User: The nanobody in this design covers a mostly helical patch on the phosphocarrier protein HPr from Silvimonas. What does that surface offer?

HPr: MHSETFVFTDEAGLHTRPAASLVQLARTLKAEILLQRAGKSAPATNLIKLMGLGIVQGDEVTILAEGEDAADAVRQVRELFGVTHG

Starting nanobody: QVQLVESGGGLVRTGGSLRLSCAASGSLSSNYAMKWYRQAPGLQREWIATINSEGTVFYASSVEGRFTGSRENEETVYLYLNNLEPEDTAVYYCEVYDVDTRKSYWGQGTQVTVSS

In silico complex, binder last:
């Protein structure tokens, strides 16, 4: 098991486009991924449940990975939300 | 069994470009991802890009904007390396992860050397 907590920065929150991107990435990972916010969790492969987390800019979000290469999986998911735009 | 062959590495100057390719042969399901990693001497292997079966590409922040991945067909992907810097010097590896069988296959790697 491996986890990382970060502050969500996208001004529009985890809306359909970034949530769908996460689903697509999660399907390529060996580990099972959960996103967690405010005591709620959602599988990264379930778009409806991800949207149901209600993540907005400034929220603390935890990426939890279980299984093979969990640390690499957390890093890949983190990179999806860690994009810097200059 | 699946075999992967990376190619396209070489020696280039800072600011140069290369195109890497990864060609898979053998039996893969229709649901697989092709991933690029790199490893410089003395460092841990670093994930740099994933290309899923639909051709969608995900990048590590260290290479985003400089590297472009693409799928040529079901068995071959490219990684275009642009604006190369000495820090990009590494052996570049391709992995195919067959999501349905949960099996991974790795190539032998292709060397990229960027001189200043």
């Amino acid at each position: 098991m491996h986890s990382e907590t970060f502050v969500f920065t996208d001004e529009a929150g985890l809306h359909t486009r970034p949530a769908a991107s996460l689903v697509q990435l999660a399907r390529t990972l060996k580990a099972e991924i959960l996103l967690q916010r405010a005591g709620k969790s959602a599988p990264a492969t379930n778009l409806i449940k991800l949207m149901g987390l209600g993540i907005v800019q400034g929220d603390e979000v935890t990426i939890l990975a279980e299984g093979e290469d969990a640390a690499d999986a957390v890093r890949q998911v983190r990179e999806l939300f860690g994009v810097t735009h200059g | 069994q699946v075999q992967l062959v990376e190619s396209g590495g070489g020696l280039v100057r800072t600011g140069g470009s290369l195109r890497l390719s990864c060609a898979a042969s053998g039996s893969l399901s229709s649901n697989y991802a092709m991933k690029w990693y790199r490893q410089a001497p003395g460092l841990q292997r670093e994930w740099i890009a994933t290309i899923n079966s639909e051709g969608t590409v995900f990048y590590a922040s260290s290479v985003e904007g400089r590297f472009t991945g693409s799928r040529e067909n079901e068995e071959t992907v490219y990684l275009y390396l642009n604006n190369l810097e000495p820090e990009d010097t590494a052996v570049y590896y391709c992995e195919v992860y067959d999501v349905d069988t949960r099996k991974s296959y790795w190539g032998q790697g292709t060397q990229v050397t960027v001189s200043s």

Reply: With each chain numbered sequentially, one HPr helix presents S21, Q24, L25, R27 and T28, followed by L29 and K30 in a loop. Another presents D72, R75, Q76, E79 and L80, with D69 in a nearby loop. Leucines offer hydrophobic contact among mostly polar and charged neighbours. All structures and outcomes here are computed, so they are plausible but untested.

User: The first trial makes M34F, S53A, T56V and V99I in the nanobody. What happens?

Reply: The variant outperforms the start in silico and becomes the template, the design that further mutations build on. In CDR3, V99 only grazes HPr's R27 and T28, whereas the larger isoleucine rests against T28. The binder's K35 also gains a hydrogen bond to Q76. Positions 34 and 53 make no lasting contact, and 56 still just brushes Q24. Closer packing may help, but no mutation can be credited alone.

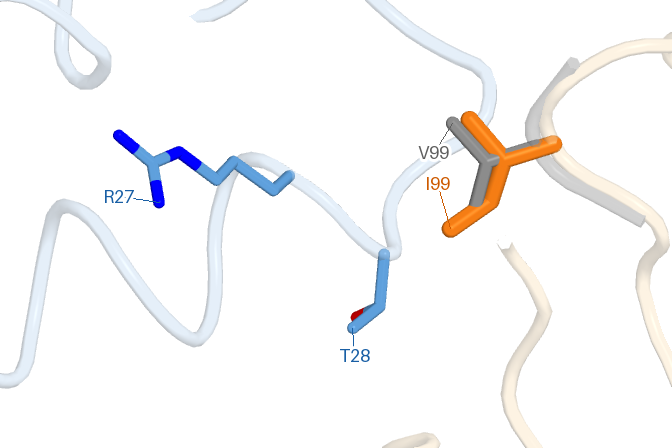
V99I beside HPr's R27 and T28, with the old side chain gray, the new one orange and target residues blue. Throughout, dashed lines are the polar contacts of just the one model drawn; a bond that most other predictions lack is treated as absent in the text.

User: What about N31D, Y32N and A53S?

Reply: Together they are predicted to improve binding, giving a new template. In CDR1, N31 has no steady partner, but the negative aspartate forms a salt bridge with HPr's R27, a likely source of the gain. Position 32 and the restored S53 stay out of contact. Meanwhile the binder's K35 loses its bond to Q76, and its E95 lies near the like-charged D69.

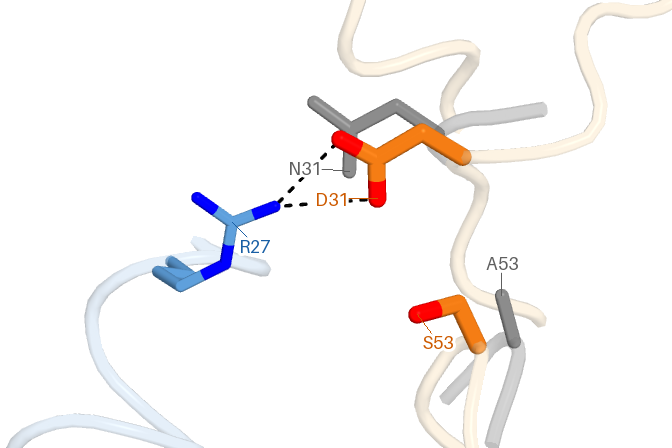
N31D and A53S, shown with HPr's R27.

User: How do E54S, F58R, Y97A and I99Y fare?

Reply: They are predicted to be very damaging. In the template, CDR2's F58 lies against HPr's S21, Q24, L25 and L80, and CDR3's Y97 against T28 and K30. With both rings gone, the nanobody docks differently. R58 pairs with the target's D59 near its positive R37, Y99 meets A12 and H15, S54 skims M51, and A97 has no partner. The rings may help hold the original pose.

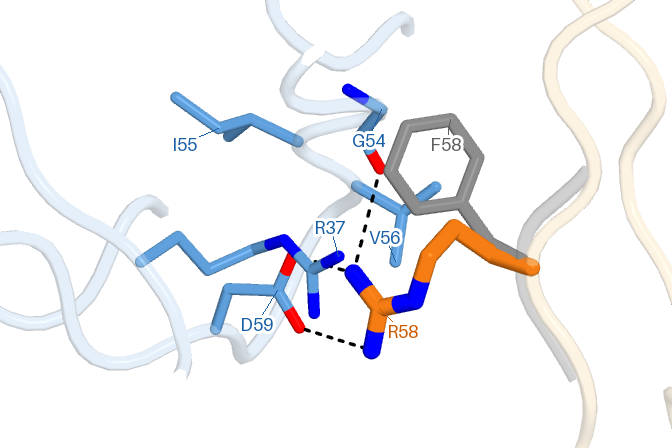
F58R with HPr's R37, G54, I55, V56 and D59, the old binder overlaid on the new pose.

User: And K35L, T50Y, N52H and S104Y?

Reply: This set underperforms badly in silico, with no reliable binding pose. In the template, K35 in CDR1 and T50 in CDR2 both touch HPr's T28, hydrogen bonding to its backbone and to Q76 respectively. CDR3's S104 bonds to K30, while CDR2's N52 is marginal. Leucine's side chain cannot hydrogen bond, and the tyrosines may crowd their sites.

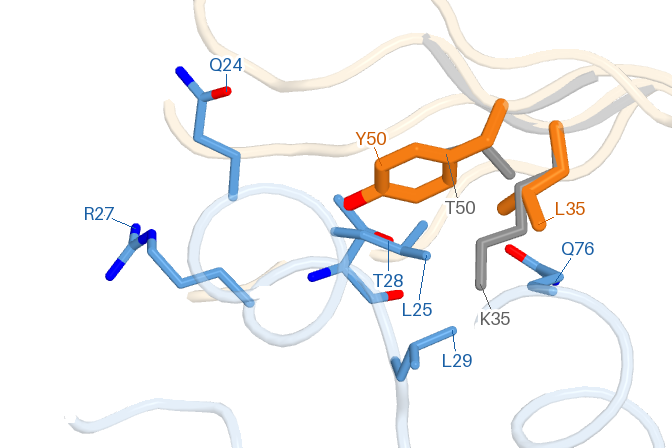
T50Y and K35L overlaid on the template's pose, near HPr's L25, T28 and Q76.

User: What do K35R, T50R and S104E do?

Reply: They are predicted to impair binding severely, and no trustworthy complex emerges. Arginine keeps position 35 positive, and glutamate could in principle pair with HPr's K30. Yet all three replacements are bulkier than the hydrogen-bonding residues they displace, so fit may matter more than charge.

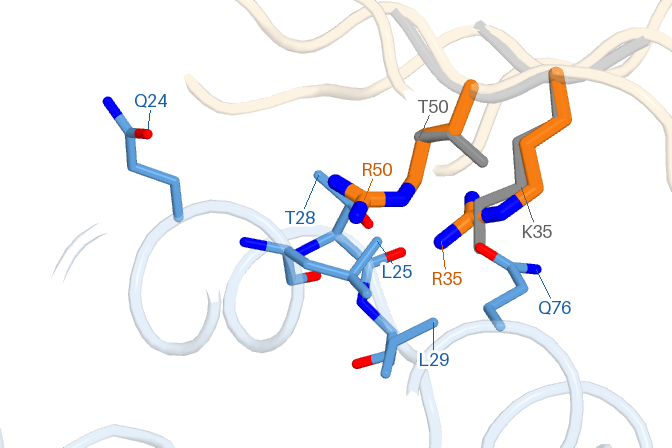
K35R and T50R on the template's pose, with HPr's L25, T28 and Q76.

User: Suppose the mutations are D31T, N52D, E95R and S104R?

Reply: The variant falls far below the template in silico, and its placement is uncertain. The binder loses the acid facing R27, along with E95, the CDR3 residue that forms a salt bridge with K30. Arginines at 95 and 104 would surround that target lysine with positive charge, plausibly repelling it.

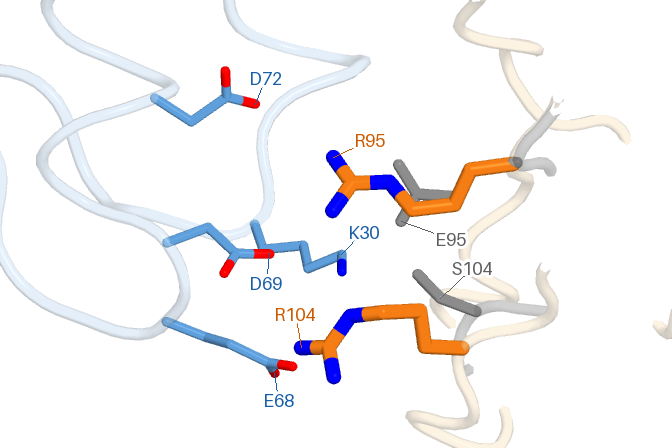
E95R and S104R on the template's pose, with HPr's K30, E68, D69 and D72.

User: What follows from T50W, E54F, Y97Q and S104R?

Reply: Heavy damage is predicted, with no dependable pose. Tryptophan may be too large for T50's place between HPr's T28 and Q76. The target's K30 also loses a neighbouring ring and faces arginine instead of serine. CDR2's E54 barely reaches Q24 in the template, so little direct contact is at stake there.

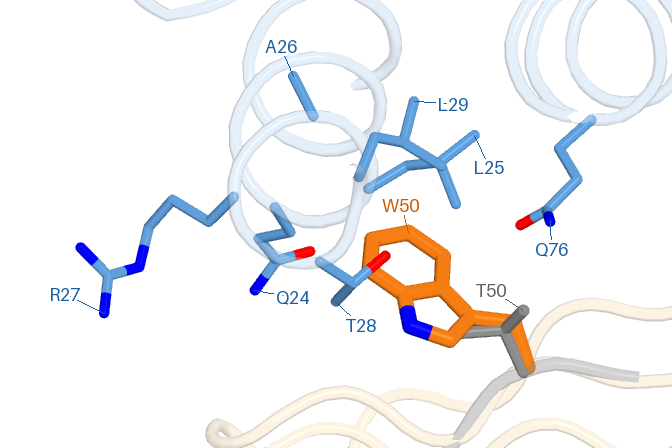
T50W on the template's pose, among HPr's Q24, L25, T28 and Q76.

User: How about V56Y, F58M and Y97D?

Reply: Predicted binding is greatly impaired. In CDR2, Y56 does hydrogen bond to HPr's S21 and lean on Q24. However, M58 retains only Q24 and L25 from the phenylalanine's patch, and D97 scarcely reaches T28 and K30. The binder's framework residues Y37 and W47 gain bonds to Q76, but T50 loses its own and D31 loses R27. The new contacts apparently do not compensate.

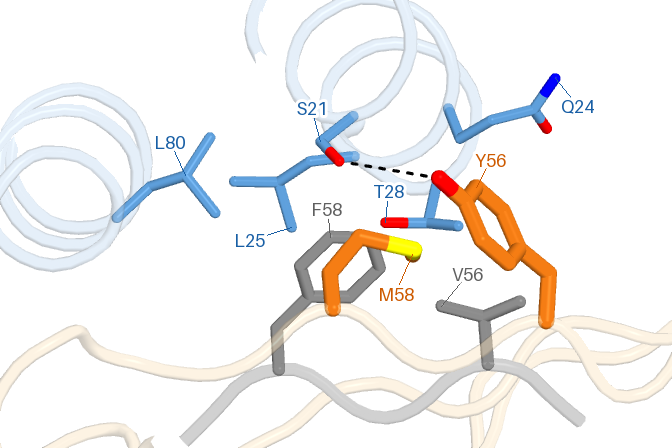
F58M and V56Y with HPr's S21, Q24, L25, T28 and L80.

User: What is the result of D31E, F58Y, Y59D and I99V?

Reply: They underperform the template by a wide margin in silico. E31 keeps the salt bridge to HPr's R27. Y58 keeps L25 and L80 and bonds to L25's backbone, but gives up S21 and Q24. Positions 59, in CDR2, and 99 remain marginal. The target's D72 trades the binder's Y37 for a salt bridge with R45. These shifts do not clearly explain so large a drop.

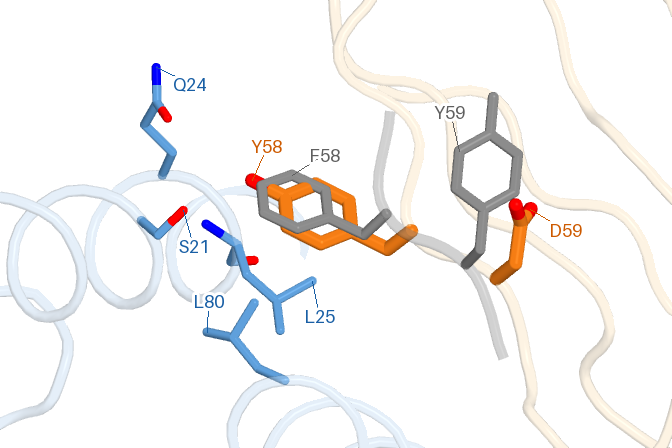
F58Y and Y59D with HPr's S21, Q24, L25 and L80.

User: And D31W, N52S and I99D?

Reply: This combination is predicted to be highly damaging. W31 lies against HPr's R27 but cannot supply a salt bridge. S52 only skims T28, and D99 loses the light touch that I99 makes with R27 and T28 in the template. Losing the charge pair may contribute, though it changes alongside the other two positions.

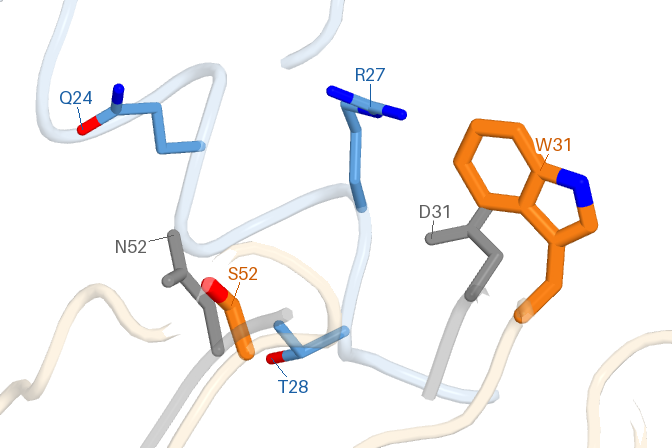
D31W and N52S near HPr's Q24, R27 and T28.

User: What happens with V56I, E95Q, Y97D and I99W?

Reply: A steep loss of binding is predicted, and the pose is unreliable. Glutamine resembles E95 in shape but lacks the charge that pairs with HPr's K30. Aspartate at 97 offers a charge, yet removes the broad ring covering T28 and K30. The bulkier residues at 56 and 99 replace only glancing contacts.

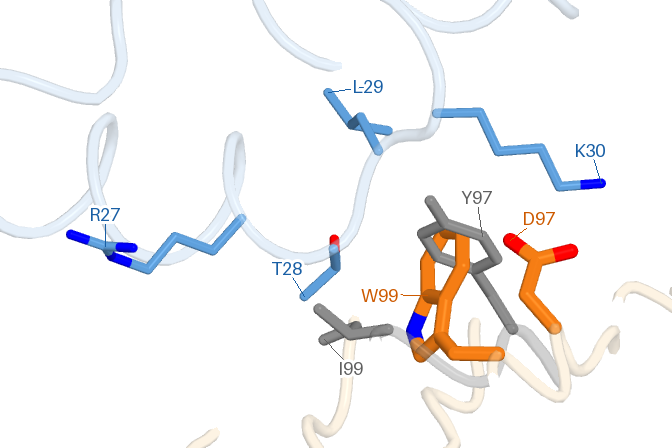
Y97D and I99W with HPr's R27, T28, L29 and K30.

User: How does the trial with T50S, E54R and V56I go?

Reply: It underperforms sharply in silico. Serine lacks threonine's methyl group, and position 50 loses both its packing against HPr's T28 and its hydrogen bond to Q76. The binder's Y37 also lets go of D72. R54 finds no partner, and I56 still only brushes Q24. That methyl may help seat the interface, although T50S is not tested alone.

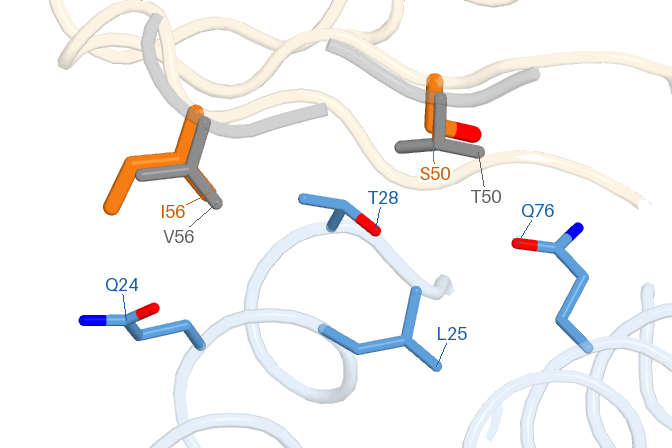
T50S and V56I with HPr's Q24, L25, T28 and Q76.

User: What of T50F, F58I, Y97L and S104T?

Reply: They are predicted to impair binding drastically, leaving no credible pose. Phenylalanine cannot make T50's hydrogen bond to HPr's Q76. Isoleucine and leucine are hydrophobic, but may not cover L25, L80, T28 and K30 as the flat rings do. Threonine at 104 at least retains a hydroxyl.

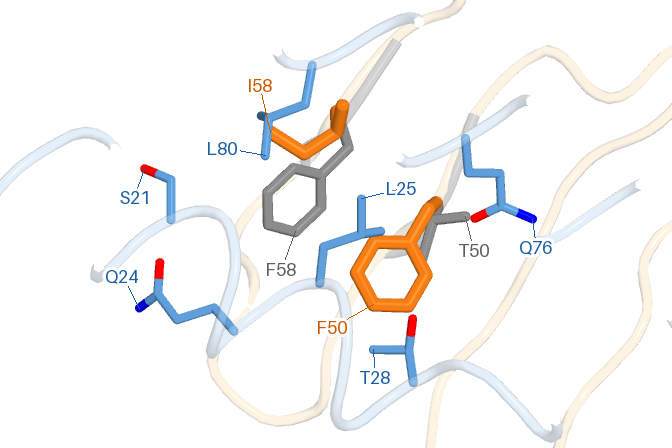
F58I and T50F on the template's pose, with HPr's S21, L25, T28, Q76 and L80.

User: And N52L, I99L and S104Q?

Reply: The predicted effect is strongly damaging. L52 and L99 sit more firmly against HPr's Q24 and R27 respectively, and the binder's K35 and Y37 gain hydrogen bonds. But Q104 hardly reaches K30, E95 loses its salt bridge to that lysine, and T50 comes off T28. Extra contact at the edges seems a poor exchange for these central interactions.

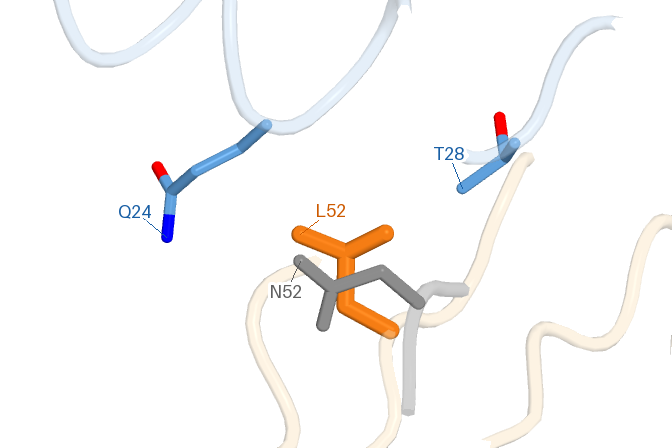
N52L beside HPr's Q24 and T28.

User: What do D31N, Y59R, Y97E and S104L give?

Reply: The result underperforms greatly in silico, without a convincing complex. Asparagine removes the charge facing HPr's R27, leucine removes the hydroxyl bonded to K30, and glutamate replaces the ring over T28 and K30. Y59 only grazes E79 in the template, so arginine's role there is unclear.

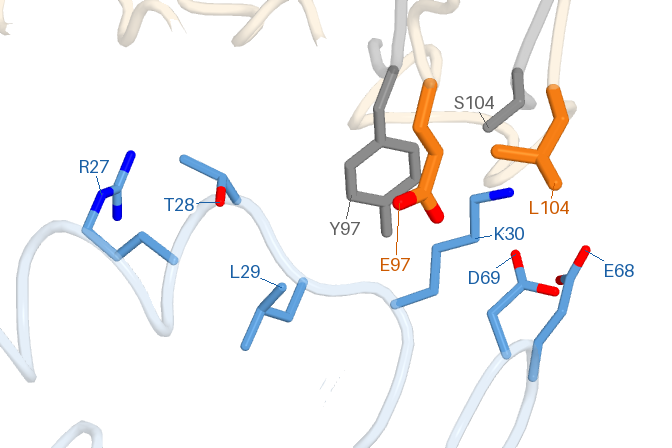
Y97E and S104L on the template's pose, with HPr's T28, K30 and D69.

User: How do K35P, E95L and Y97F compare?

Reply: They are predicted to be far more damaging than helpful, with a large overall loss. F97 keeps HPr's T28 and K30 and adds L29, but neither P35 nor L95 holds any contact. The binder's T50 and S104 also lose their hydrogen bonds. Proline may distort the backbone, and a ring at 97 appears insufficient without its polar neighbours.

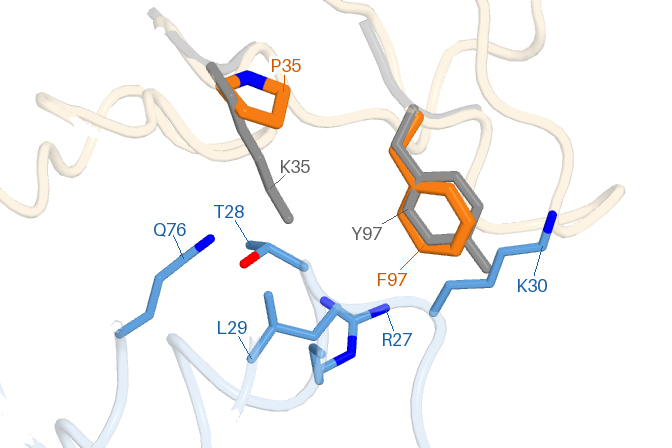
Y97F and K35P with HPr's T28, L29, K30 and Q76.

User: What about A33Q, E54H and S104E?

Reply: Binding is predicted to be much impaired, and no pose is well supported. CDR1's small A33 sits directly against HPr's T28, where glutamine may not fit. Histidine changes a marginal position, while glutamate again puts a longer side chain in place of the serine bonded to K30.

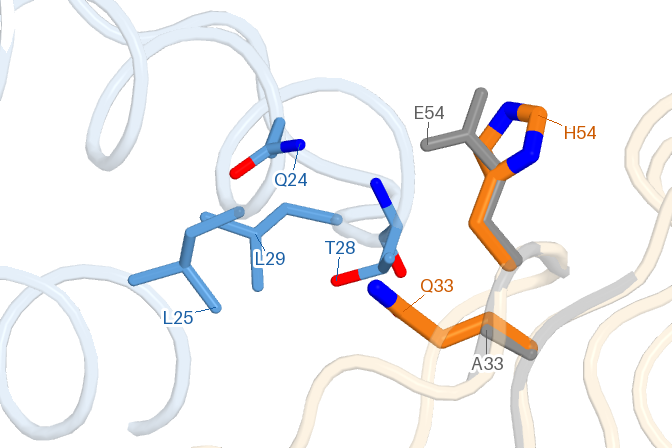
A33Q and E54H on the template's pose, with HPr's Q24, L25, T28 and L29.

User: And K35N, T50Y, N52E and E54L?

Reply: These underperform heavily in silico, with no settled placement. Asparagine may be too short to reach the backbone of HPr's T28 as K35 does, and tyrosine may crowd the space beside Q76. Positions 52 and 54 have only faint contacts to lose.

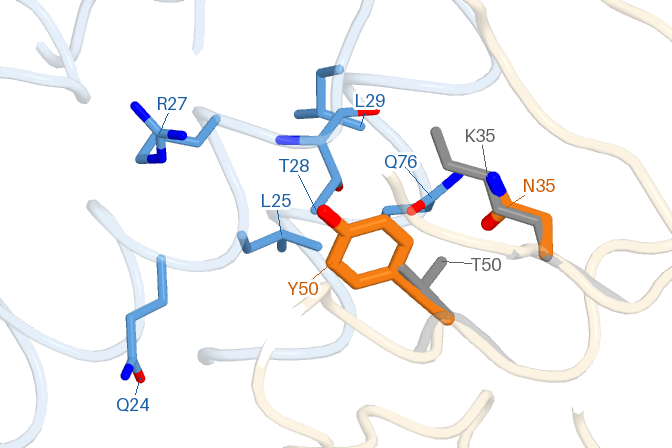
T50Y and K35N on the template's pose, with HPr's L25, T28 and Q76.

User: Which design comes out best, and what does this target want?

Reply: The template from the second trial, carrying N31D, Y32N, M34F, T56V and V99I, far outperforms the start in silico and has a confidently modelled interface.

Its sequence: QVQLVESGGGLVRTGGSLRLSCAASGSLSSDNAFKWYRQAPGLQREWIATINSEGVVFYASSVEGRFTGSRENEETVYLYLNNLEPEDTAVYYCEVYDIDTRKSYWGQGTQVTVSS

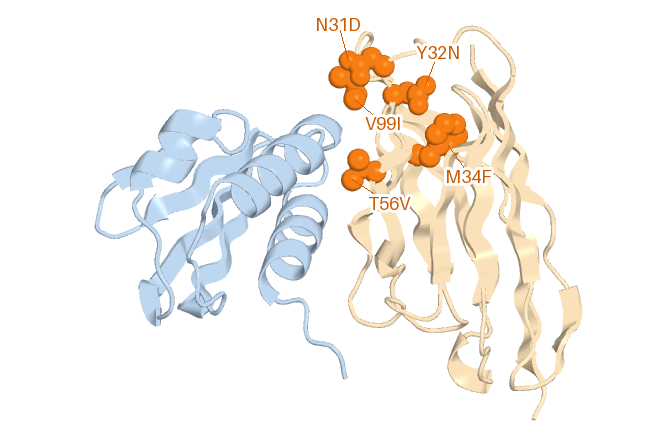
The whole final complex, with HPr pale blue, the nanobody pale orange and side chains that differ from the start as orange spheres.

The predictions favor a close fit around HPr's T28, made by the binder's small A33, long K35, compact T50 and aromatic Y97, with T50 also bonding to Q76. They favor phenylalanine at 58 over the target's L25 and L80, aspartate at 31 opposite R27, and an acidic E95 with a small hydroxyl-bearing S104 at K30. In the framework, Y37 holds D72, W47 lies against Q76 and E79, and S61 bonds to E79, though none is mutated here.

Because the mutations come in groups, each preference is an inference. The predictions argue against enlarging or shrinking T50, removing the rings at 58 and 97, placing positive charge beside HPr's K30, and buying peripheral contacts at the cost of those around T28 and K30.